A glutamate in a surface loop of the target sits in the middle of the site, with hydrophobic side chains next along the chain and more acidic ones beyond. The target is a bacterial cyclic nucleotide-binding domain protein, and the binder is a nanobody of 113 residues. Every structure and every change in binding described here is a computational prediction rather than an observation.

Target sequence: MFNFKKRENDQWSKTMFKRKFVEILSETKVFQGMTREELKTISKHCKRINFEKGEVLIGIDQEPPGFFIVIHGRLKVMLPQHVAGRKEQRISAVNLNVLHEGDCFGEYSLIEKTRTTASVVAEEPGEALKIPSADFDRVLADDRMAKIIYQNILQILIKRLRKKESELDLVLLAA

Starting binder: QVQLQESGGGLVQPGGSLRLSCAASGTTFSDNTMGWYRQAPGKERELVASIFSDGSTHYAESVEGRFTISRDNVKNTLYLQMNSLKPEDTAMYYCRDSYSGSWGQGTQVTVSS

The two are predicted to dock like this:
């Protein structure tokens, strides 16, 4: 008797998580301000990536693989214990950031056109949406879409910077 | 539609070597991140190694220096060279395509002490 209600909720929950790419993109901060036609254009470049616990979505010293959006699940951004080109190493791998549903990642190395310096590792099973590097560059070739994307990324990065400044201030005050 | 077929498992003595193969079909193999996972009885499945589309690799700490992941994009085949095998490496080994989320059926590796 008690299991009937739980089984029904599990079934509904799993069915409701199968969203179309256009819907995911429309809810993503990076693409706010896009028309539906622009979102449909971007969606043609999207790939759904399923990940398992411990899976590495972005490795260290990798060519930029693309732009990612977390659909569900949790990931962490890690610095390695060993620092390439140095004898020193960290006591352990360092967790720089936790990524949740709706968070974007992979944009730093993609925009800078540099090899990755941190890895992204899944903490639990989930899904991400990926736009491969070459396809992201094609999206940015449209001036209106590029302006929207860069403006939105700038706002996201400013918010992240202000959070890190606040966290640093707390550490300095505690001294 | 994506199909992954592992082979190369077997029984080996400690210190021995094995080479696993995974034939992939129905996927754009060269664009995908591919990985080897393993599951010992009563344990959770764990990542062993990944290879990314640019050829860069990642290894679990427990196998680093002993195992080598590689791929042949012409043959659409993923490999795992396993050297200096230990009893704790005994597990079912699975090939995975991260793009499709597909798994192979697995190949058993048994390291007898």
């Amino acid at each position: 008797m008690f299991n009937f209600k739980k089984r029904e909720n599990d079934q509904w929950s799993k069915t409701m998580f199968k969203r179309k790419f256009v819907e995911i993109l429309s809810e993503t901060k990076v693409f706010q301000g896009m028309t539906r036609e622009e979102l449909k254009t971007i969606s043609k470049h999207c790939k759904r990536i399923n990940f398992e616990k411990g899976e590495v979505l972005i490795g260290i010293d990798q060519e930029p693989p693309g732009f990612f959006i977390v659909i569900h699940g949790r990931l962490k951004v890690m610095l390695p214990q060993h620092v390439a080109g140095r004898k020193e190493q960290r006591i352990s791998a360092v967790n720089l950031n936790v990524l949740h549903e709706g968070d974007c990642f992979g944009e730093y190395s993609l925009i800078e056109k540099t090899r990755t310096t941190a890895s992204v590792v899944a903490e639990e099973p989930g899904e991400a949406l990926k736009i491969p590097s070459a396809d992201f560059d094609r999206v940015l070739a449209d001036d209106r879409m590029a302006k929207i994307i860069y403006q939105n990324i700038l706002q996201i990065l400013i918010k992240r910077l202000r959070k890190k400044e606040s966290e640093l201030d707390l550490v300095l005050l505690a001294a | 539609q994506v199909q992954l077929q592992e082979s190369g498992g077997g029984l080996v003595q400690p210190g021995g070597s094995l080479r696993l193969s995974c034939a992939a079909s129905g996927t754009t193999f060269s664009d995908n991140t591919m990985g080897w996972y393993r599951q010992a009885p009563g344990k959770e499945r764990e990542l062993v190694a990944s290879i990314f589309s640019d050829g860069s690799t990642h290894y679990a700490e427990s196998v680093e220096g002993r195992f080598t992941i590689s791929r042949d994009n012409v043959k659409n085949t993923l490999y795992l060279q396993m050297n200096s095998l230990k009893p704790e490496d005994t597990a079912m080994y699975y090939c995975r395509d991260s793009y499709s989320g597909s798994w192979g059926q697995g190949t058993q590796v048994t390291v007898s002490s």

Numbering runs sequentially along each chain and follows no antibody scheme. That central glutamate is the target's Glu55. At the start it forms hydrogen bonds with the binder's Tyr37 (framework) and Ser98 (CDR3), and a salt bridge with Arg96 (CDR3). The binder's CDR2 lies along the target loop from Val56 to Glu63.

All edits are in the binder. Each mutant is made from, and compared with, the best design so far, called the reference.

## Mutant 1: positions 54, 96 and 98

This mutant has asparagine in place of Asp54, glycine in place of Arg96 and threonine in place of Ser98. It is predicted to perform worse against the target than the reference.

In CDR2, Asp54 lies against the target's Gln62 and Glu63 and hydrogen-bonds to the Glu63 backbone. Arg96 pairs with the target's Glu52 and Glu55 and bonds to the Asn50 backbone. The mutant cannot be placed reliably, so its contacts are unknown. Glycine cannot form salt bridges, a plausible cost, but the other edits may contribute.

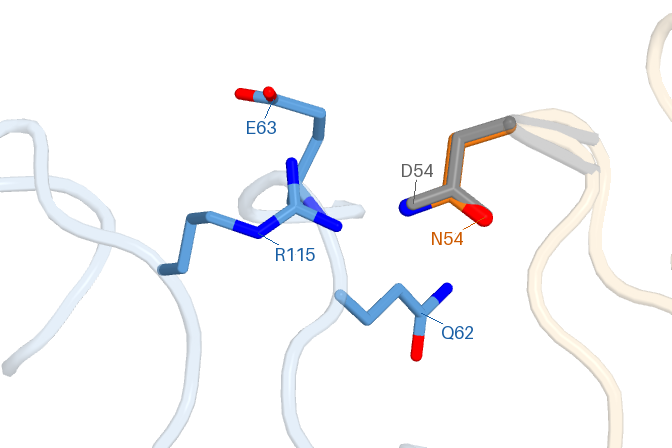
Asparagine in place of Asp54, laid onto the reference pose near Gln62, Glu63 and Arg115, with the old side chain gray, the new one orange and target residues blue. Only one of the repeated predictions is pictured each time, with dashes for its possible hydrogen bonds; a bond that most other predictions lack is treated as absent in the text.

## Mutant 2: positions 33, 99 and 100

With isoleucine in place of Thr33, aspartate in place of Tyr99 and alanine in place of Ser100, the sequence is predicted to bind more tightly.

In CDR1, Thr33 has no lasting contact, whereas isoleucine grazes the target's hydrophobic Val56 and Leu57. In CDR3, Tyr99 rests against the target's Lys47; aspartate keeps that contact, adds a salt bridge to it and reaches Ile49. Position 100 only brushes the target's Asn50, before and after. Either charge pairing or hydrophobic contact could explain the gain. This mutant becomes the reference.

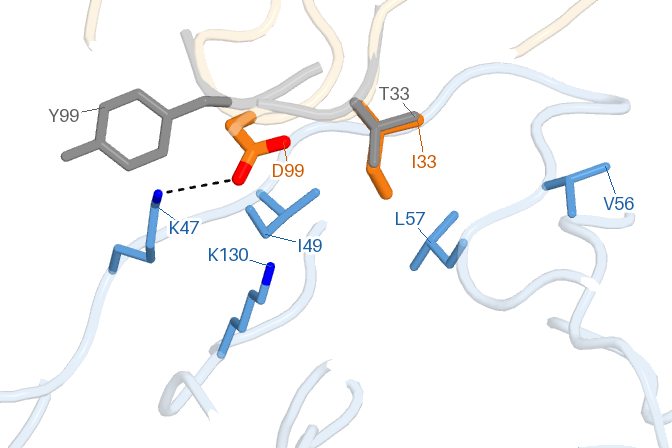
Aspartate in place of Tyr99 and isoleucine in place of Thr33, with the target's Lys47, Ile49, Val56 and Leu57.

## Mutant 3: positions 54, 58 and 100

The binder with serine in place of Asp54, leucine in place of His58 and serine in place of Ala100 is predicted to underperform the reference by a wide margin.

No dependable pose emerges. Two edits disturb established CDR2 contacts, those of Asp54 with the target's Glu63 and of His58 with its Val56. These are likelier causes than the peripheral position 100, although this mutant cannot separate them.

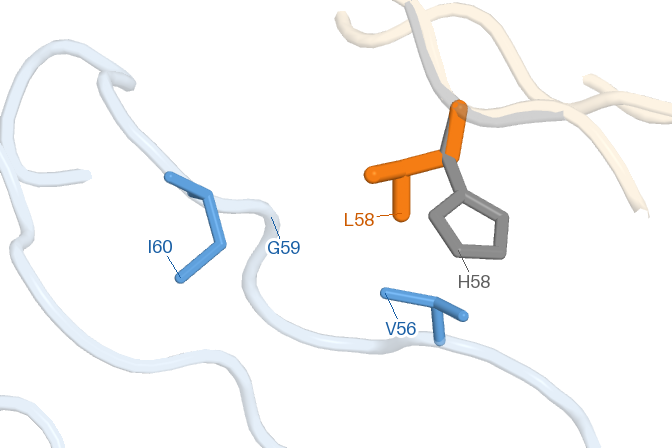
Leucine in place of His58, laid onto the reference pose near the target's Val56, Gly59 and Ile60.

## Mutant 4: position 58

Incorporating isoleucine in place of His58, with no other edit, is expected to reduce affinity sharply.

His58 leans on the target's Val56, and isoleucine might seem a natural partner for valine. Yet the model finds no convincing arrangement for the complex. We can infer that histidine's flat shape or its polarity matters here, though the contacts do not say which.

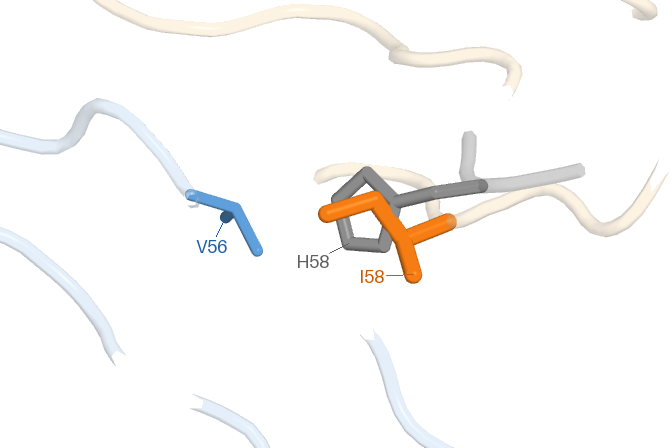
Isoleucine in place of His58, beside the target's Val56.

## Mutant 5: position 98

Should valine be adopted in place of Ser98, the target is predicted to be held more tightly.

Serine's hydrogen bond to the target's Glu55 gives way to close nonpolar contact with the same residue. Glutamate has a hydrocarbon stem as well as a charged tip. With Tyr37 and Arg96 available to the tip, covering the stem may be worth more than another hydrogen bond. The valine is carried forward into the new reference.

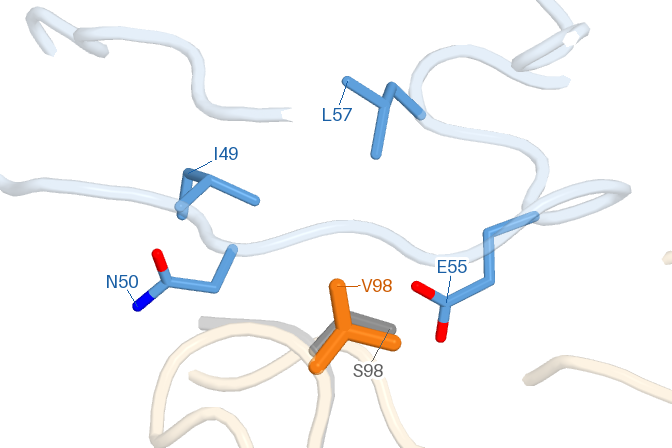
Valine in place of Ser98, with the target's Ile49, Asn50, Glu55 and Leu57.

## Mutant 6: positions 54, 56 and 101

The form with arginine in place of Asp54, glycine in place of Ser56 and arginine in place of Gly101 is predicted to perform far worse than the reference.

Ser56, in CDR2, only skims the target's Asp61 and Gln62, and Gly101, in CDR3, has no regular partner. Arginine at 54 might seem suited to this acidic loop, but it replaces a short hydrogen-bonding side chain with a long one of opposite charge. The mutant's placement is too uncertain to show which edit is responsible.

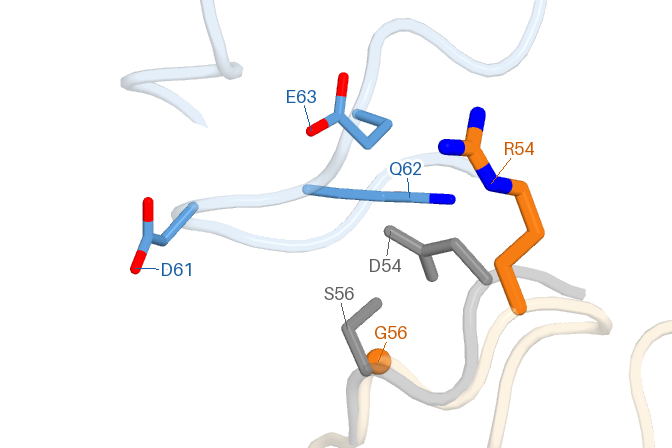
Arginine in place of Asp54 and glycine in place of Ser56, laid onto the reference pose near the target's Asp61, Gln62 and Glu63.

## Mutant 7: positions 31, 32 and 56

The sequence containing serine in place of Asp31, aspartate in place of Asn32 and phenylalanine in place of Ser56 is predicted to bind much more loosely.

In CDR1, position 31 stays clear of the target, while Asp32 gains a salt bridge to the target's Lys130. Phe56 settles against the target's Gly59 and Gln62, and the binder's Phe52 trades Gly59 for Leu57. The added ring may be crowding Phe52. Notice that new contacts need not improve a design.

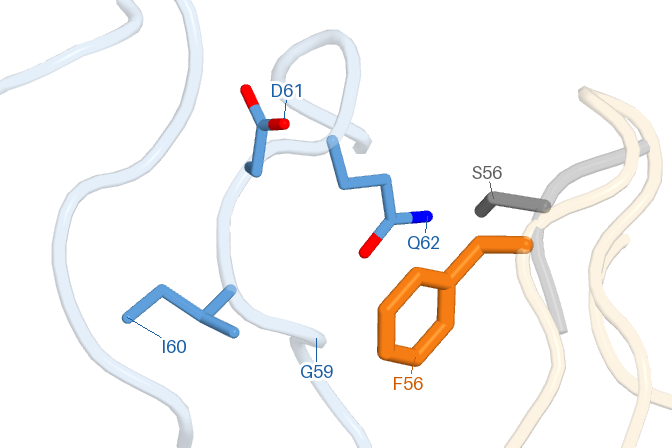
Phenylalanine in place of Ser56, with the target's Gly59, Ile60, Asp61 and Gln62.

## Mutant 8: positions 29, 32 and 99

The binder with valine in place of Phe29, serine in place of Asn32 and tyrosine in place of Asp99 is predicted to outbind the reference.

By this stage Asp99 touches only the target's Ile49, without its earlier salt bridge. The restored tyrosine lies against both Ile49 and Lys130 and hydrogen-bonds to the lysine. A ring with a hydroxyl suits such a mixed surface. The two CDR1 positions make no persistent contact before or after, so tyrosine is the likeliest contributor, though indirect effects remain possible. All three edits enter the reference.

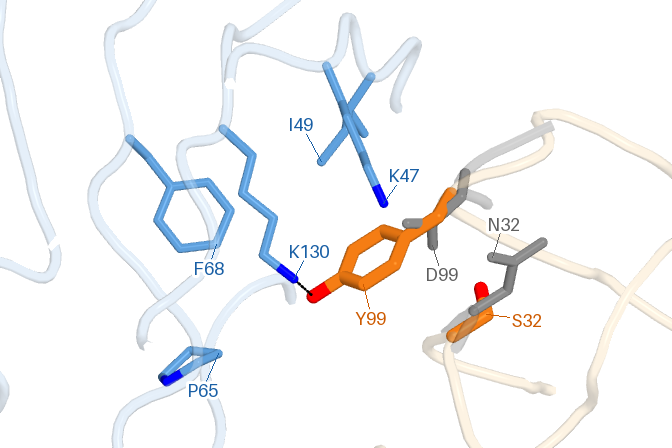
Tyrosine in place of Asp99 and serine in place of Asn32, with the target's Ile49, Phe68 and Lys130.

## Mutant 9: positions 32, 33 and 98

Incorporating asparagine in place of Ser32, threonine in place of Ile33 and serine in place of Val98 is expected to reduce affinity greatly.

Position 32 remains out of contact. Ile33 sits against the target's Leu57 in the reference, and threonine gives this up. Ser98 hydrogen-bonds to the target's Glu55 and, backbone to backbone, to Asn50, while Arg96 regains a salt bridge to Glu52. However, Tyr99 loses the target's Lys130 and Phe52 loses its Ile58. The polar gains apparently fail to repay the lost packing.

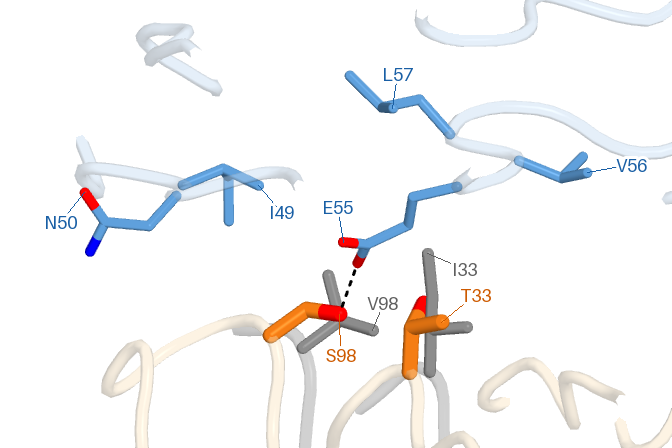
Serine in place of Val98 and threonine in place of Ile33, with the target's Asn50, Glu55, Val56 and Leu57.

## Mutant 10: positions 29, 58 and 98

Should we adopt phenylalanine in place of Val29, methionine in place of His58 and serine in place of Val98, the predicted hold on the target is much weaker.

Position 29 still has no partner. Met58 keeps the target's Val56 and reaches Ser119, and Ser98 again swaps packing for hydrogen bonds to Asn50 and Glu55. Elsewhere, the binder's Asp54 loses a salt bridge that it makes with the target's Arg115 in the reference. The result agrees with mutants 4 and 5 without isolating a cause.

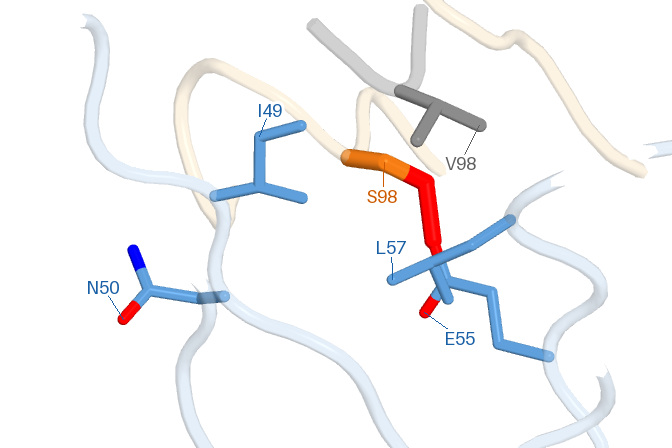
Serine in place of Val98, with the target's Ile49, Asn50, Glu55 and Leu57.

## Mutant 11: positions 33, 52 and 99

The form with valine in place of Ile33, tyrosine in place of Phe52 and glutamine in place of Tyr99 is predicted to fare far worse against the target.

Phe52 nestles among the target's Val56, Ile58, Gly59 and Gln62, where an added hydroxyl may not fit. Valine shortens the reach toward the target's Leu57, and glutamine removes the ring beside Ile49 and Lys130. Without a trustworthy pose, each explanation remains conjecture.

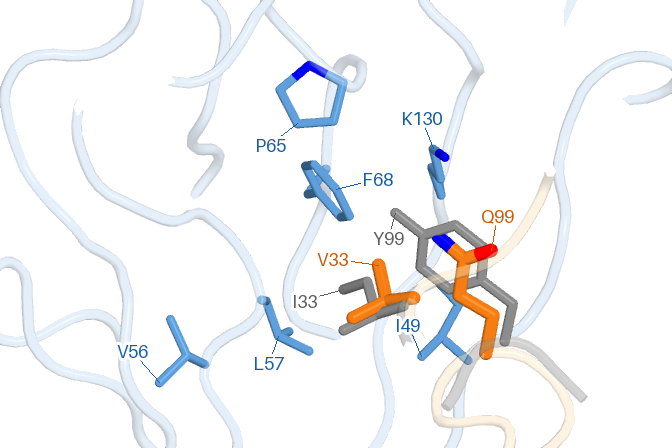
Glutamine in place of Tyr99 and valine in place of Ile33, laid onto the reference pose near the target's Ile49, Val56, Leu57 and Lys130.

## Mutant 12: positions 54, 58 and 98

With serine in place of Asp54, leucine in place of His58 and serine in place of Val98, the sequence is computed to bind far more loosely.

These edits disturb the contacts with the target's Glu63 and Arg115, its Val56 and its Glu55, respectively. The complex cannot be modelled with assurance. Mutant 3 shares both CDR2 edits and behaves alike, so restoring Ser98 is probably not the whole explanation.

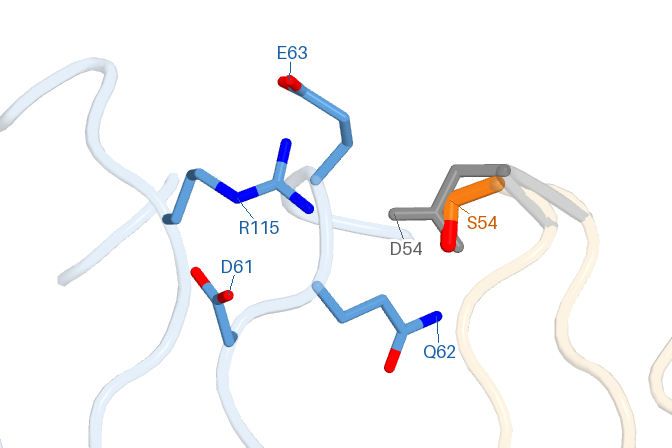
Serine in place of Asp54, laid onto the reference pose near the target's Asp61, Gln62, Glu63 and Arg115.

## Mutant 13: position 99

The binder with arginine in place of Tyr99 is predicted to fall far short of the reference.

Tyrosine's contacts are with the target's Ile49 and Lys130, and no reliable pose exists for arginine. It would bring positive charge close to Lys130 and Lys47, so repulsion is a reasonable inference. That reading also accommodates aspartate, which pairs with Lys47 in mutant 2.

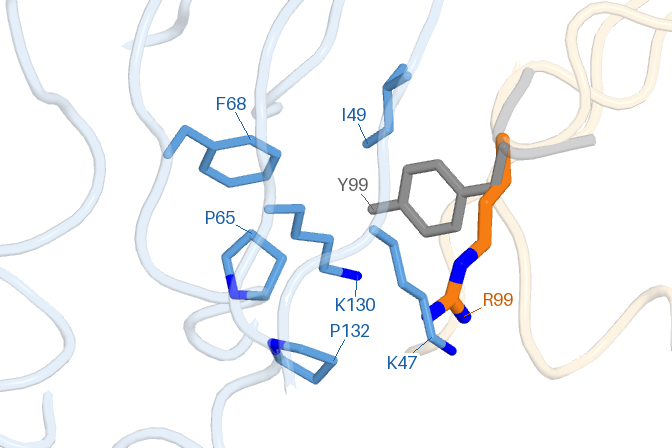
Arginine in place of Tyr99, laid onto the reference pose near the target's Lys47, Ile49 and Lys130.

## Mutant 14: position 54

Incorporating serine in place of Asp54, this time alone, is expected to cut affinity severely.

Aspartate lies against the target's Gln62 and Glu63, bonds to the Glu63 backbone and pairs with Arg115. Serine merely brushes Asp61 and Arg115, and the binder shifts. Tyr99 finds the target's Leu57 backbone, Gln62 and Pro65, while Phe52 loses Ile58 and Gln62, and Val98 leaves Glu55. The carboxylate therefore appears to anchor the whole pose, consistent with the predicted losses in mutants carrying asparagine or arginine here.

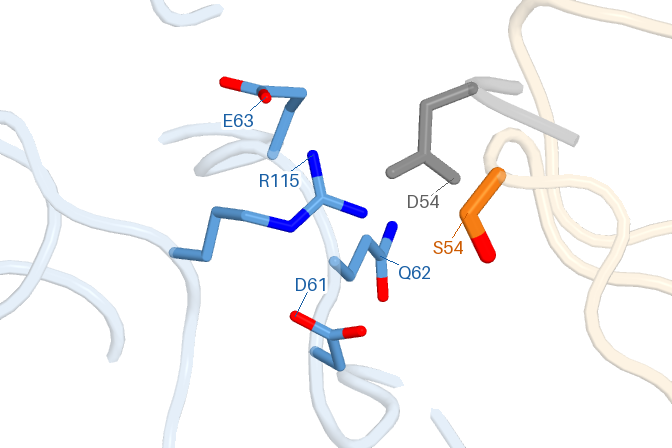
Serine in place of Asp54, with the target's Asp61, Gln62, Glu63 and Arg115.

## Mutant 15: positions 52, 56 and 99

Should isoleucine be adopted in place of Phe52, threonine in place of Ser56 and alanine in place of Tyr99, the target is predicted to be held much more weakly.

The aromatic rings facing the target's Val56 and Ile58, and its Ile49 and Lys130, disappear together, and a branched side chain arrives near Asp61. Lost packing is a plausible cause, but the pose is unresolved and no single edit can be blamed.

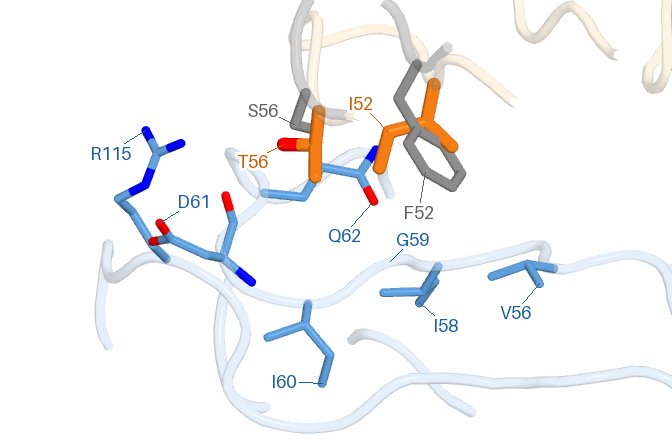
Isoleucine in place of Phe52 and threonine in place of Ser56, laid onto the reference pose near the target's Val56, Ile58, Asp61 and Gln62.

## Mutant 16: position 56

The form with leucine in place of Ser56 is predicted to perform far worse than the reference.

Serine has only glancing contact with the target's Asp61 and Gln62, yet with leucine the model cannot settle on a pose. The contacts alone do not explain so large an effect. Since mutants with glycine, threonine or phenylalanine also rank poorly, albeit alongside other edits, serine's particular size and polarity may support the CDR2 turn.

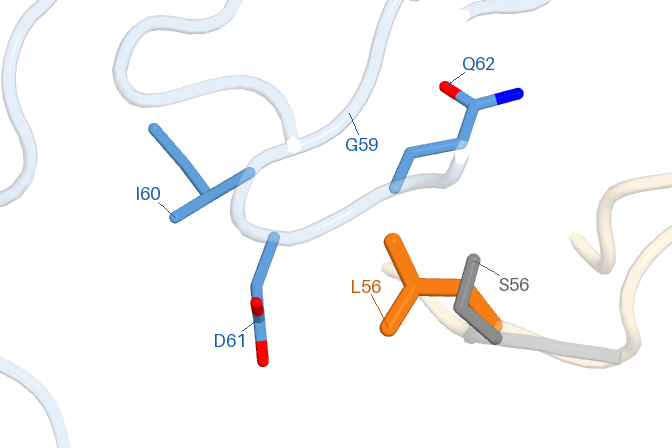
Leucine in place of Ser56, with the target's Gly59, Ile60, Asp61 and Gln62.

## The resulting design

The best design overall is mutant 8, which is predicted to bind far better than the starting binder, with moderate confidence in its modelled interface. It carries Val29, Ser32, Ile33, Val98 and Ala100, while position 99 is back to its original tyrosine.

Final binder: QVQLQESGGGLVQPGGSLRLSCAASGTTVSDSIMGWYRQAPGKERELVASIFSDGSTHYAESVEGRFTISRDNVKNTLYLQMNSLKPEDTAMYYCRDVYAGSWGQGTQVTVSS

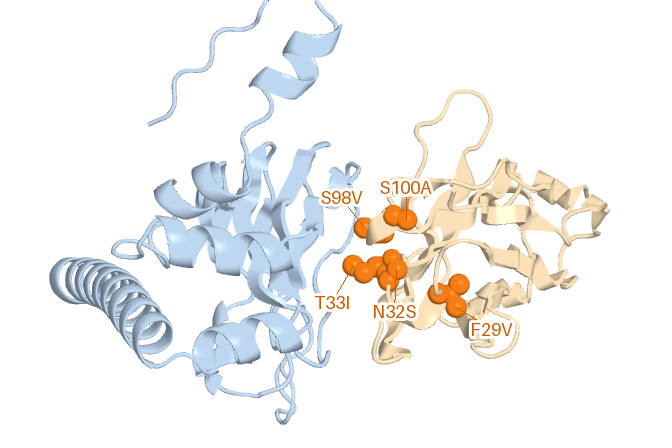
The whole final complex, with the target pale blue, the binder pale orange and side chains that differ from the start as orange spheres.

## What this target wants

Around the target's Glu55, the predictions favor polar partners at the binder's Tyr37 and Arg96, with nonpolar valine rather than serine at 98. Ile33 covers the target's Leu57, and Tyr99 suits Ile49 and Lys130, although neither benefit is isolated. The framework's Glu44 and Trp103 meet the target's Lys53 and Glu52 but, like Tyr37, are untested.

In CDR2, the predictions favor the original residues: aromatic Phe52 against the target's Val56 and Ile58, acidic Asp54 for the Glu63 backbone and Arg115, small polar Ser56 beside Asp61, and His58 against Val56. They argue against removing the carboxylate at 54, adding hydrophobic bulk at 56, making 58 aliphatic or putting positive charge at 99.